# Editing a nanobody against an HPt domain-containing protein

The target is an HPt domain-containing protein from Candidatus Moranbacteria bacterium CG23_combo_of_CG06-09_8_20_14_all_35_22.

Target sequence, possibly a single domain of the protein: MNKKEKLSEIIRNSTLNDFDKNMWFVFIQSVNDEQIIPLLELLREDTTENLEIITHNLKQKIKLAGNNHLKNAQEIVDEELKIIEEKLSKE

Starting nanobody, numbered sequentially rather than by an antibody scheme: EVQLVESGGGLVQAGESLRLSCAASGSTDDILRMGWYRQPPGKQREGVAAIYYTGRTKYAESVKGRFAISKANAKNTVYLQMNSLRPEDTAVYYCKVHELFGSYWGQGTQVTVSS

In silico complex, binder last:
Amino acid sequence: MNKKEKLSEIIRNSTLNDFDKNMWFVFIQSVNDEQIIPLLELLREDTTENLEIITHNLKQKIKLAGNNHLKNAQEIVDEELKIIEEKLSKE
Amino acid sequence: EVQLVESGGGLVQAGESLRLSCAASGSTDDILRMGWYRQPPGKQREGVAAIYYTGRTKYAESVKGRFAISKANAKNTVYLQMNSLRPEDTAVYYCKVHELFGSYWGQGTQVTVSS
């Protein structure tokens, strides 16, 4: 069983926007199968809700950390967070 | 990377209350969810309650309205308030922490509810 393929399929079939899906595909390439196991455990319990929570957490971590494995995703996430912050500041 | 210290188990009578605690230490910046599972005698481990880093909570249907999970953010400590205890709540209760890259279990604490 290929855990990266399983996670990639979950992301591909999700309702995440293209920006978040691209962030996830970059993330999946930067980790090994053992690092994915805890994420798959959570996603099996409640795929839609836990995917949103994990995605939100990853975006914050990419913004805060200079992780070389996620450097290109960091630029994408930073742009997304600016857009979200602008929308939240408007009524 | 995360160490868990559980406390608060014991023997109580049906209808009474008990409060469990689980303190997480070590590398706790990546915690996504903290929660409680239980293993009744002769049965498989089952989920009881969880709290996400966003503050959202979830409960097993059998404990809704009786149990409450909460978190003291400053100390990465989760509590399980167990009210109106029943004999079927008898189990070993385990704290679990889910991180982005790992999950960790406590050693378990026995809760016994006598009639």

All structures and binding effects described here are computed, not measured.

## p.Asp29Ser

With p.Asp29Ser in CDR1, predicted binding is essentially unchanged. Neither aspartate nor serine holds a steady contact with the target, so the negative charge appears to matter little here. The starting nanobody remains the working design.

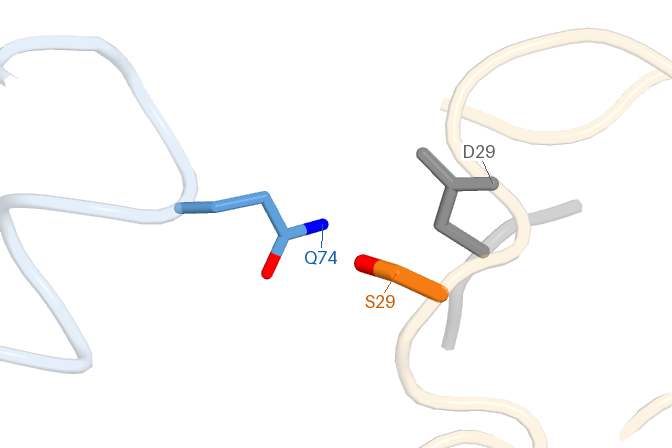
The p.Asp29Ser edit, with the old side chain in gray, the new one in orange and target Gln74 in blue. Throughout, dashed lines are the polar contacts of just the one model drawn; the text follows the consensus of the predictions, so the two can differ.

## p.Tyr52Asp and p.Arg56Val

Together, the CDR2 edits p.Tyr52Asp and p.Arg56Val are predicted to impair binding severely. In the working design, Tyr52 lies against target Asn50 and Ile53 and hydrogen-bonds to the former, while binder Arg56 forms a salt bridge with target Glu49.

The variant cannot be placed reliably on the target and is dropped. Losing a ring and making the loop more negative near a glutamate could both hurt, but their effects cannot be separated.

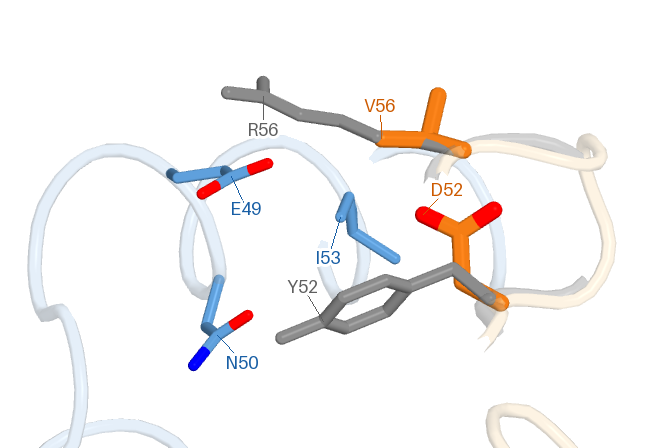
The p.Tyr52Asp and p.Arg56Val variant overlaid on the working design's pose, with target Glu49, Asn50 and Ile53.

## p.His98Met

The modelled interaction gets weaker with p.His98Met in CDR3. Histidine rests against target Glu41 and Leu42, whereas the methionine variant's position is uncertain. A compact, polar ring may suit this partly charged, partly greasy spot better than a flexible, nonpolar chain. The binder keeps His98.

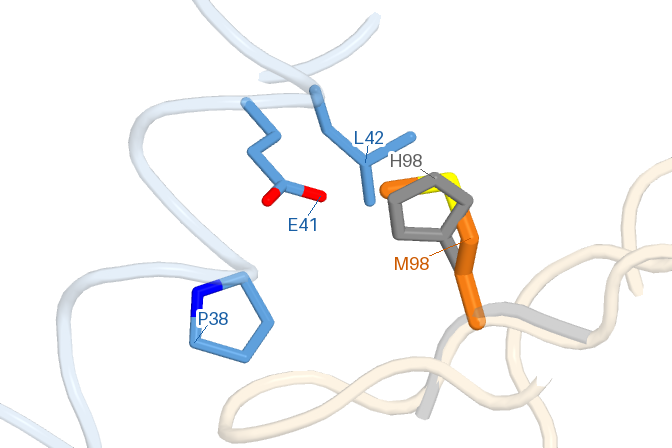
The p.His98Met variant superimposed on the working design's pose, beside target Pro38, Glu41 and Leu42.

## p.Arg33Ile

In CDR1, p.Arg33Ile is predicted to be tolerated, with no clear gain. Isoleucine preserves arginine's contact with target Leu42 but gives up its salt bridge to target Glu45. Binder Lys96 picks up that glutamate, which may compensate. Elsewhere, binder Tyr52 gains contact with target Glu49, and binder Leu100 loses touch with target Leu58. The working design retains Arg33.

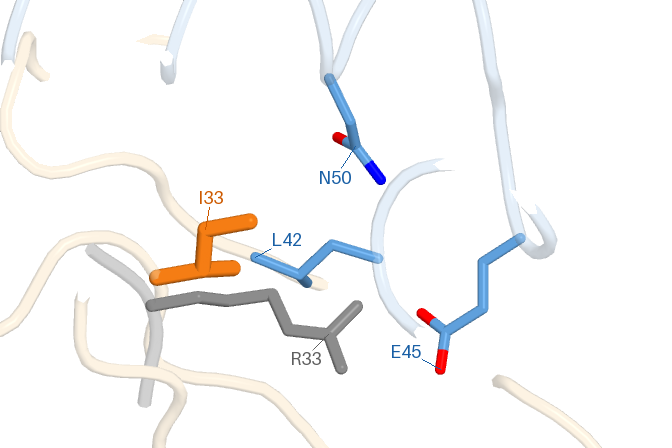
A close view of p.Arg33Ile with target Leu42, Glu45 and Asn50.

## p.Leu100Lys

Predicted binding is sharply reduced by p.Leu100Lys in CDR3. Leucine sits against target Leu58 and Lys61, and no dependable pose emerges once it is replaced. A positive charge is probably unwelcome between a hydrophobic side chain and another lysine. The edit is discarded.

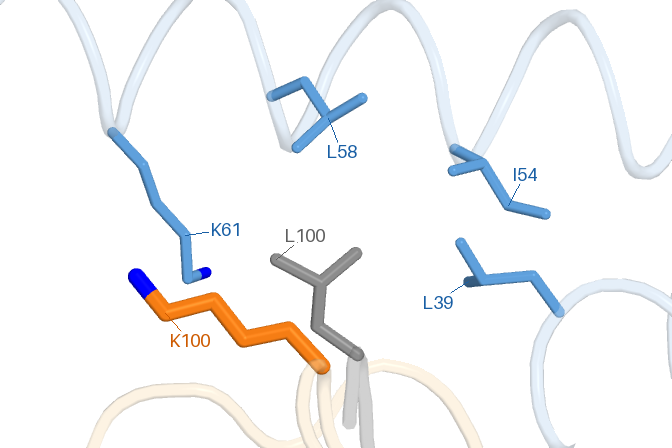
The p.Leu100Lys variant overlaid on the working design's pose, among target Leu39, Ile54, Leu58 and Lys61.

## p.Tyr53Leu

The CDR2 variant p.Tyr53Leu is inferior by the score. Binder Tyr53 leans on target Ile53 and Asn57, and hydrogen-bonds to target His56 and the backbone of Asn57. Leucine's contacts are unresolved, but its side chain cannot form hydrogen bonds, which may explain the decline. Tyrosine stays.

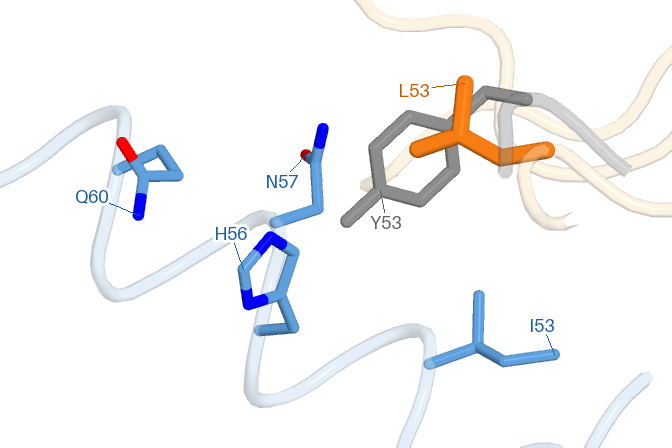
The p.Tyr53Leu edit beside target Ile53, His56, Asn57 and Gln60.

## p.Tyr53Ser and p.Lys58Pro

Combining p.Tyr53Ser and p.Lys58Pro in CDR2 is predicted to be damaging. Serine is probably too short to reproduce the tyrosine's packing and hydrogen bonds, and proline cannot replace the lysine's salt bridges to target Asp46 and Glu49. With no trustworthy pose and two simultaneous changes, the loss cannot be assigned to either edit. Neither is kept.

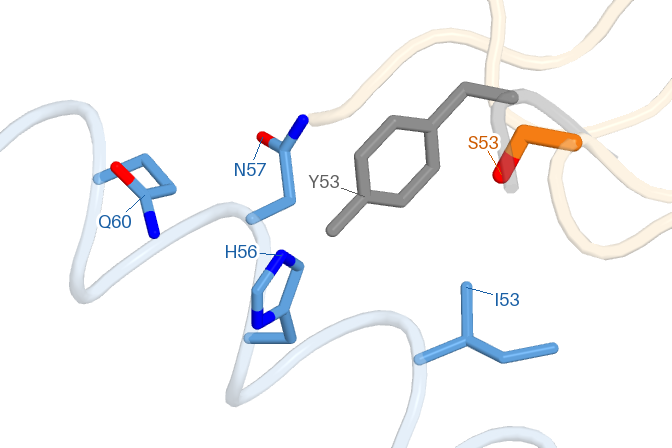
The p.Tyr53Ser edit with target Ile53, His56, Asn57 and Gln60.

## p.Leu100Trp

The modelled interaction gets stronger with p.Leu100Trp in CDR3. Tryptophan keeps leucine's contacts with target Leu58 and Lys61 and also reaches target Trp24, Phe27, Leu39, Ile54 and Asn57, forming a hydrogen bond to the asparagine.

The broad indole ring seems to fill a largely hydrophobic pocket that leucine only partly occupies, which also fits the poor result with lysine. Binder Asp30 stops packing against target Lys61, apparently an affordable loss. This variant becomes the working design.

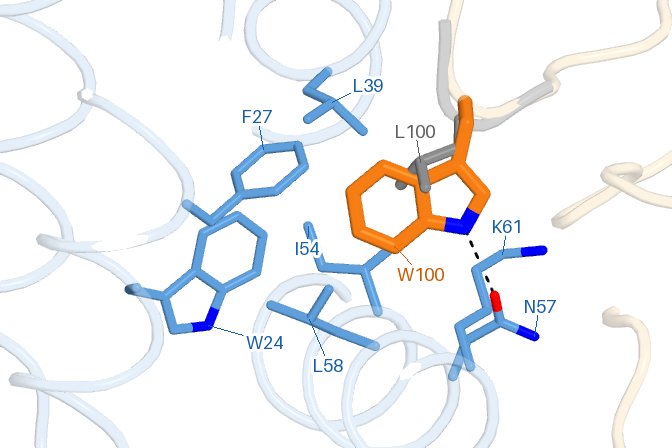
The p.Leu100Trp edit among target Trp24, Phe27, Leu39, Ile54, Asn57, Leu58 and Lys61.

## p.Tyr52Gln

In CDR2, p.Tyr52Gln greatly reduces predicted binding. It removes the ring that meets target Asn50 and Ile53, and the variant has no well-defined placement. Glutamine can form hydrogen bonds too, so the result suggests that aromatic surface is what this site needs. The edit is set aside.

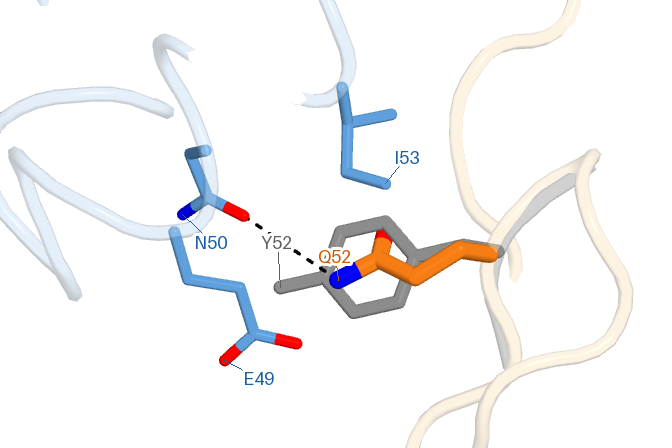
A close view of p.Tyr52Gln with target Glu49, Asn50 and Ile53.

## p.Phe101Asp

The CDR3 edit p.Phe101Asp is predicted to be highly damaging. Phenylalanine nestles against target Phe27, Val31 and Gln35. The variant's contacts cannot be established, but aspartate would cover less of this mostly nonpolar patch, and stripping water from its charge is likely to be costly. The binder keeps Phe101.

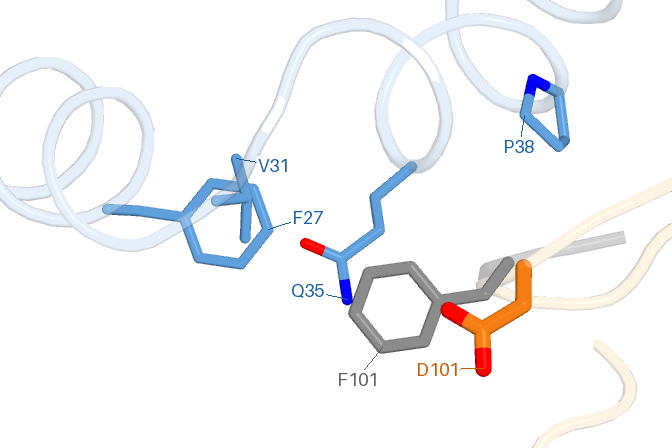
The p.Phe101Asp variant superimposed on the working design's pose, with target Phe27, Val31, Gln35 and Pro38.

## p.Leu32Thr and p.Phe101His

With p.Leu32Thr in CDR1 and p.Phe101His in CDR3, the modelled interaction gets much weaker. In the working design, Leu32 touches target Leu42 and Asn57, while binder Phe101 covers the patch around target Phe27. Both replacements are smaller and more polar, so either might erode hydrophobic packing. The variant yields no reliable pose and is not carried forward.

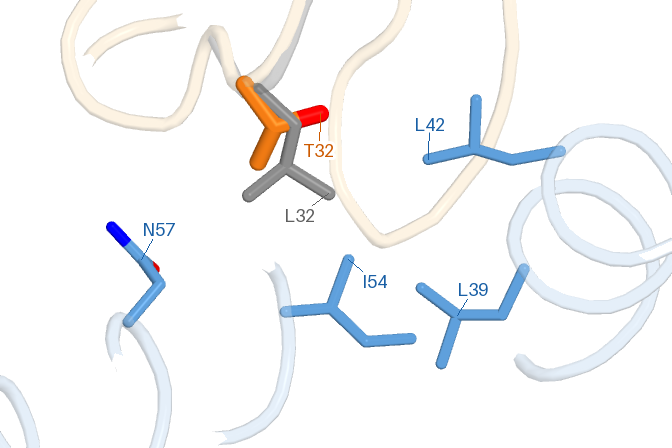
The p.Leu32Thr edit overlaid on the working design's pose, near target Leu39, Leu42, Ile54 and Asn57.

## p.Lys96Tyr

The variant carrying p.Lys96Tyr in CDR3 is far inferior by the score. Lysine forms a salt bridge with target Glu41, which neutral tyrosine cannot do. The lost charge is a plausible cause, although with the new pose uncertain, a poor fit of the rigid ring is also possible. The working design is unchanged.

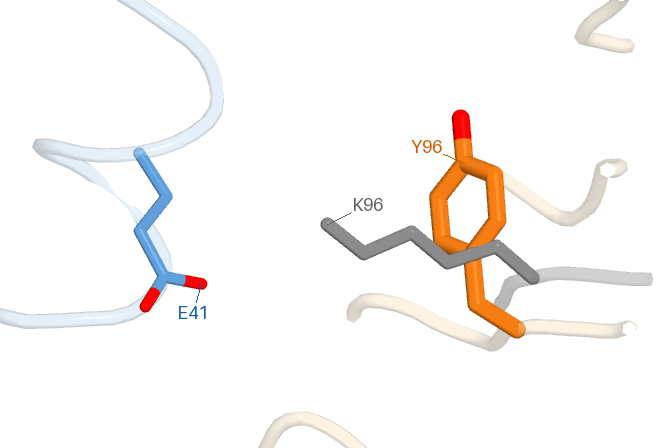
The p.Lys96Tyr edit beside target Glu41.

## p.Tyr52Trp

In CDR2, p.Tyr52Trp is predicted to improve binding. Like tyrosine, tryptophan contacts target Asn50 and Ile53. It lacks the hydrogen bond to Asn50 but extends to target Leu42 and Ile54. Taken with the glutamine result, this suggests that position 52 rewards hydrophobic coverage more than hydrogen bonding.

Meanwhile, binder His98 gains a hydrogen bond to target Glu41. Target Glu45 loses both its salt bridge with binder Arg33 and its hydrogen bond with Tyr37 in the nanobody framework. Trp52 joins Trp100 in the working design.

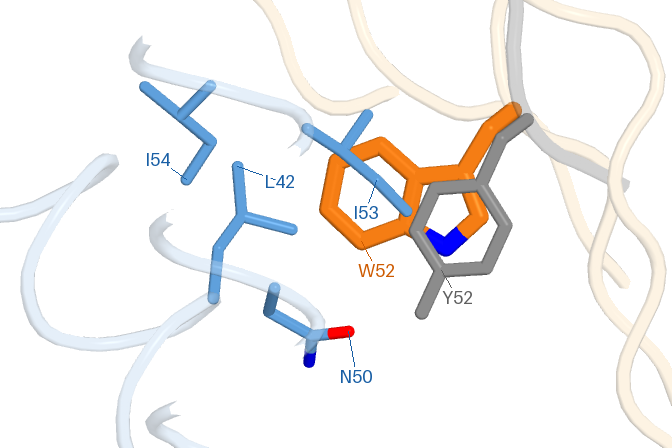
The p.Tyr52Trp edit with target Leu42, Asn50, Ile53 and Ile54.

## p.Phe101Thr

Predicted binding is greatly reduced by p.Phe101Thr in CDR3, and the variant's placement is unclear. Threonine is probably too small and polar to replace the ring against target Phe27, Val31 and Gln35. Because it is neutral, charge alone seems unlikely to explain the earlier aspartate result. Phenylalanine is retained.

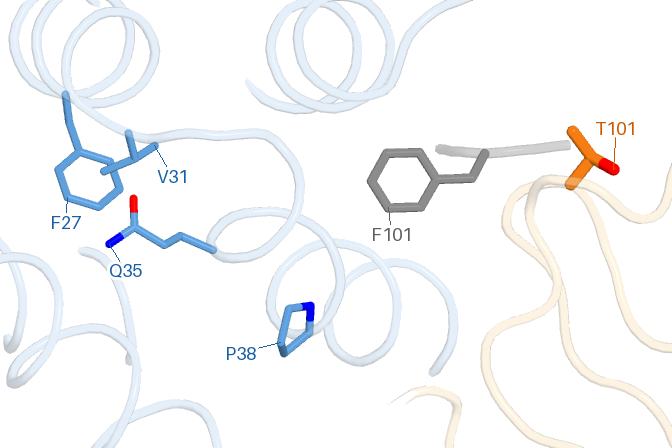
A close view of p.Phe101Thr with target Phe27, Val31, Gln35 and Pro38.

## p.Thr54His and p.Lys96Arg

Pairing p.Thr54His in CDR2 with p.Lys96Arg in CDR3 is predicted to be advantageous. Where threonine only grazes target Ile53, the larger histidine settles against it. Arginine preserves lysine's salt bridge to target Glu41 using a broader charged group. The gain could come from added packing, better charge pairing or both, since neither edit is tested alone. Both enter the working design.

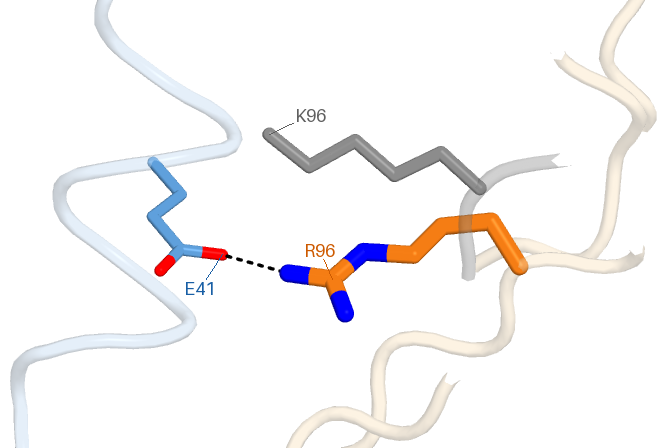
The p.Lys96Arg edit beside target Glu41.

## p.Tyr53Trp and p.Phe101Leu

Together, p.Tyr53Trp in CDR2 and p.Phe101Leu in CDR3 make the modelled interaction much weaker. Binder Tyr53 now hydrogen-bonds to target His56 and to the backbones of target Ile53 and Asn57. Tryptophan is bulkier and lacks its hydroxyl, while leucine at position 101 offers no flat ring to target Phe27. Either change could be responsible, and there is no dependable pose to consult. Both are dropped.

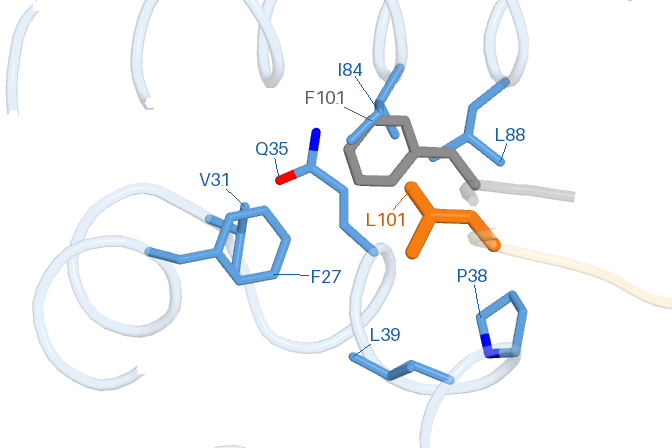
The p.Phe101Leu edit among target Phe27, Val31, Gln35, Pro38, Leu39, Ile84 and Leu88.

## p.Asp30Pro and p.Ser103Pro

The combination of p.Asp30Pro in CDR1 and p.Ser103Pro in CDR3 is predicted to impair binding severely. Binder Asp30 forms a salt bridge with target Lys61 and touches target Val77, while binder Ser103 only brushes target Pro38 and Glu41. The variant's arrangement is unresolved. The missing salt bridge may matter, or either proline may distort its loop by restricting the backbone. Neither edit is adopted.

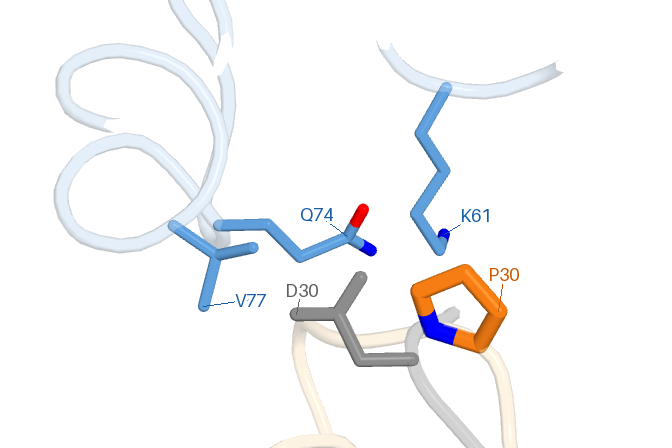
The p.Asp30Pro edit superimposed on the working design's pose, with target Lys61, Gln74 and Val77.

## The final design: p.Tyr52Trp, p.Thr54His, p.Lys96Arg and p.Leu100Trp

The best design overall carries these four edits. It is far superior to the starting nanobody by the score, and its interface is predicted with confidence.

Final sequence: EVQLVESGGGLVQAGESLRLSCAASGSTDDILRMGWYRQPPGKQREGVAAIWYHGRTKYAESVKGRFAISKANAKNTVYLQMNSLRPEDTAVYYCRVHEWFGSYWGQGTQVTVSS

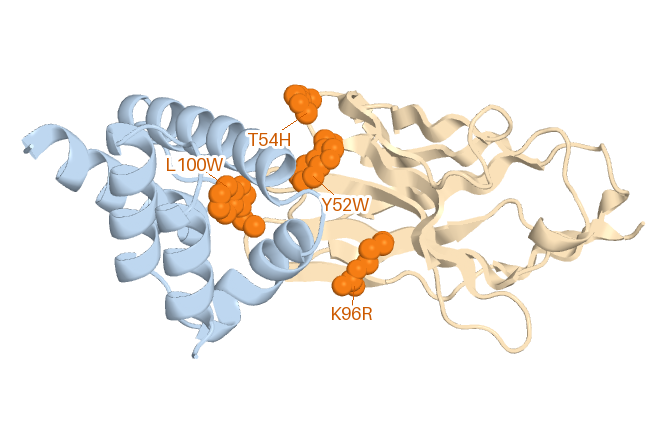
The whole final complex, with the target in pale blue, the binder in pale orange and the side chains that differ from the start as orange spheres.

## What this target wants from a binder

The predictions favor an aromatic core. Tryptophan at binder position 100 fills the pocket that includes target Trp24, Phe27 and Leu58, and another at position 52 covers target Leu42, Ile53 and Ile54. No tested variant improves on the binder's Phe101, facing target Phe27 and Val31, or its Tyr53, which combines packing with hydrogen bonds. Histidine suits binder position 98 and is compatible with position 54.

Around that core, the models favor complementary charges: a positive side chain at binder position 96 for target Glu41, binder Arg56 and Lys58 for the target's Asp46 and Glu49 patch, and binder Asp30 for target Lys61. Positions 30, 56 and 58 change only in paired edits, so their individual importance is less certain. The salt bridge from binder Arg33 appears dispensable.

The predictions argue against small or polar replacements for the rings at binder positions 52 and 101, a positive charge at 100 and loss of the charge at 96. More tentatively, they also disfavor prolines in the binding loops.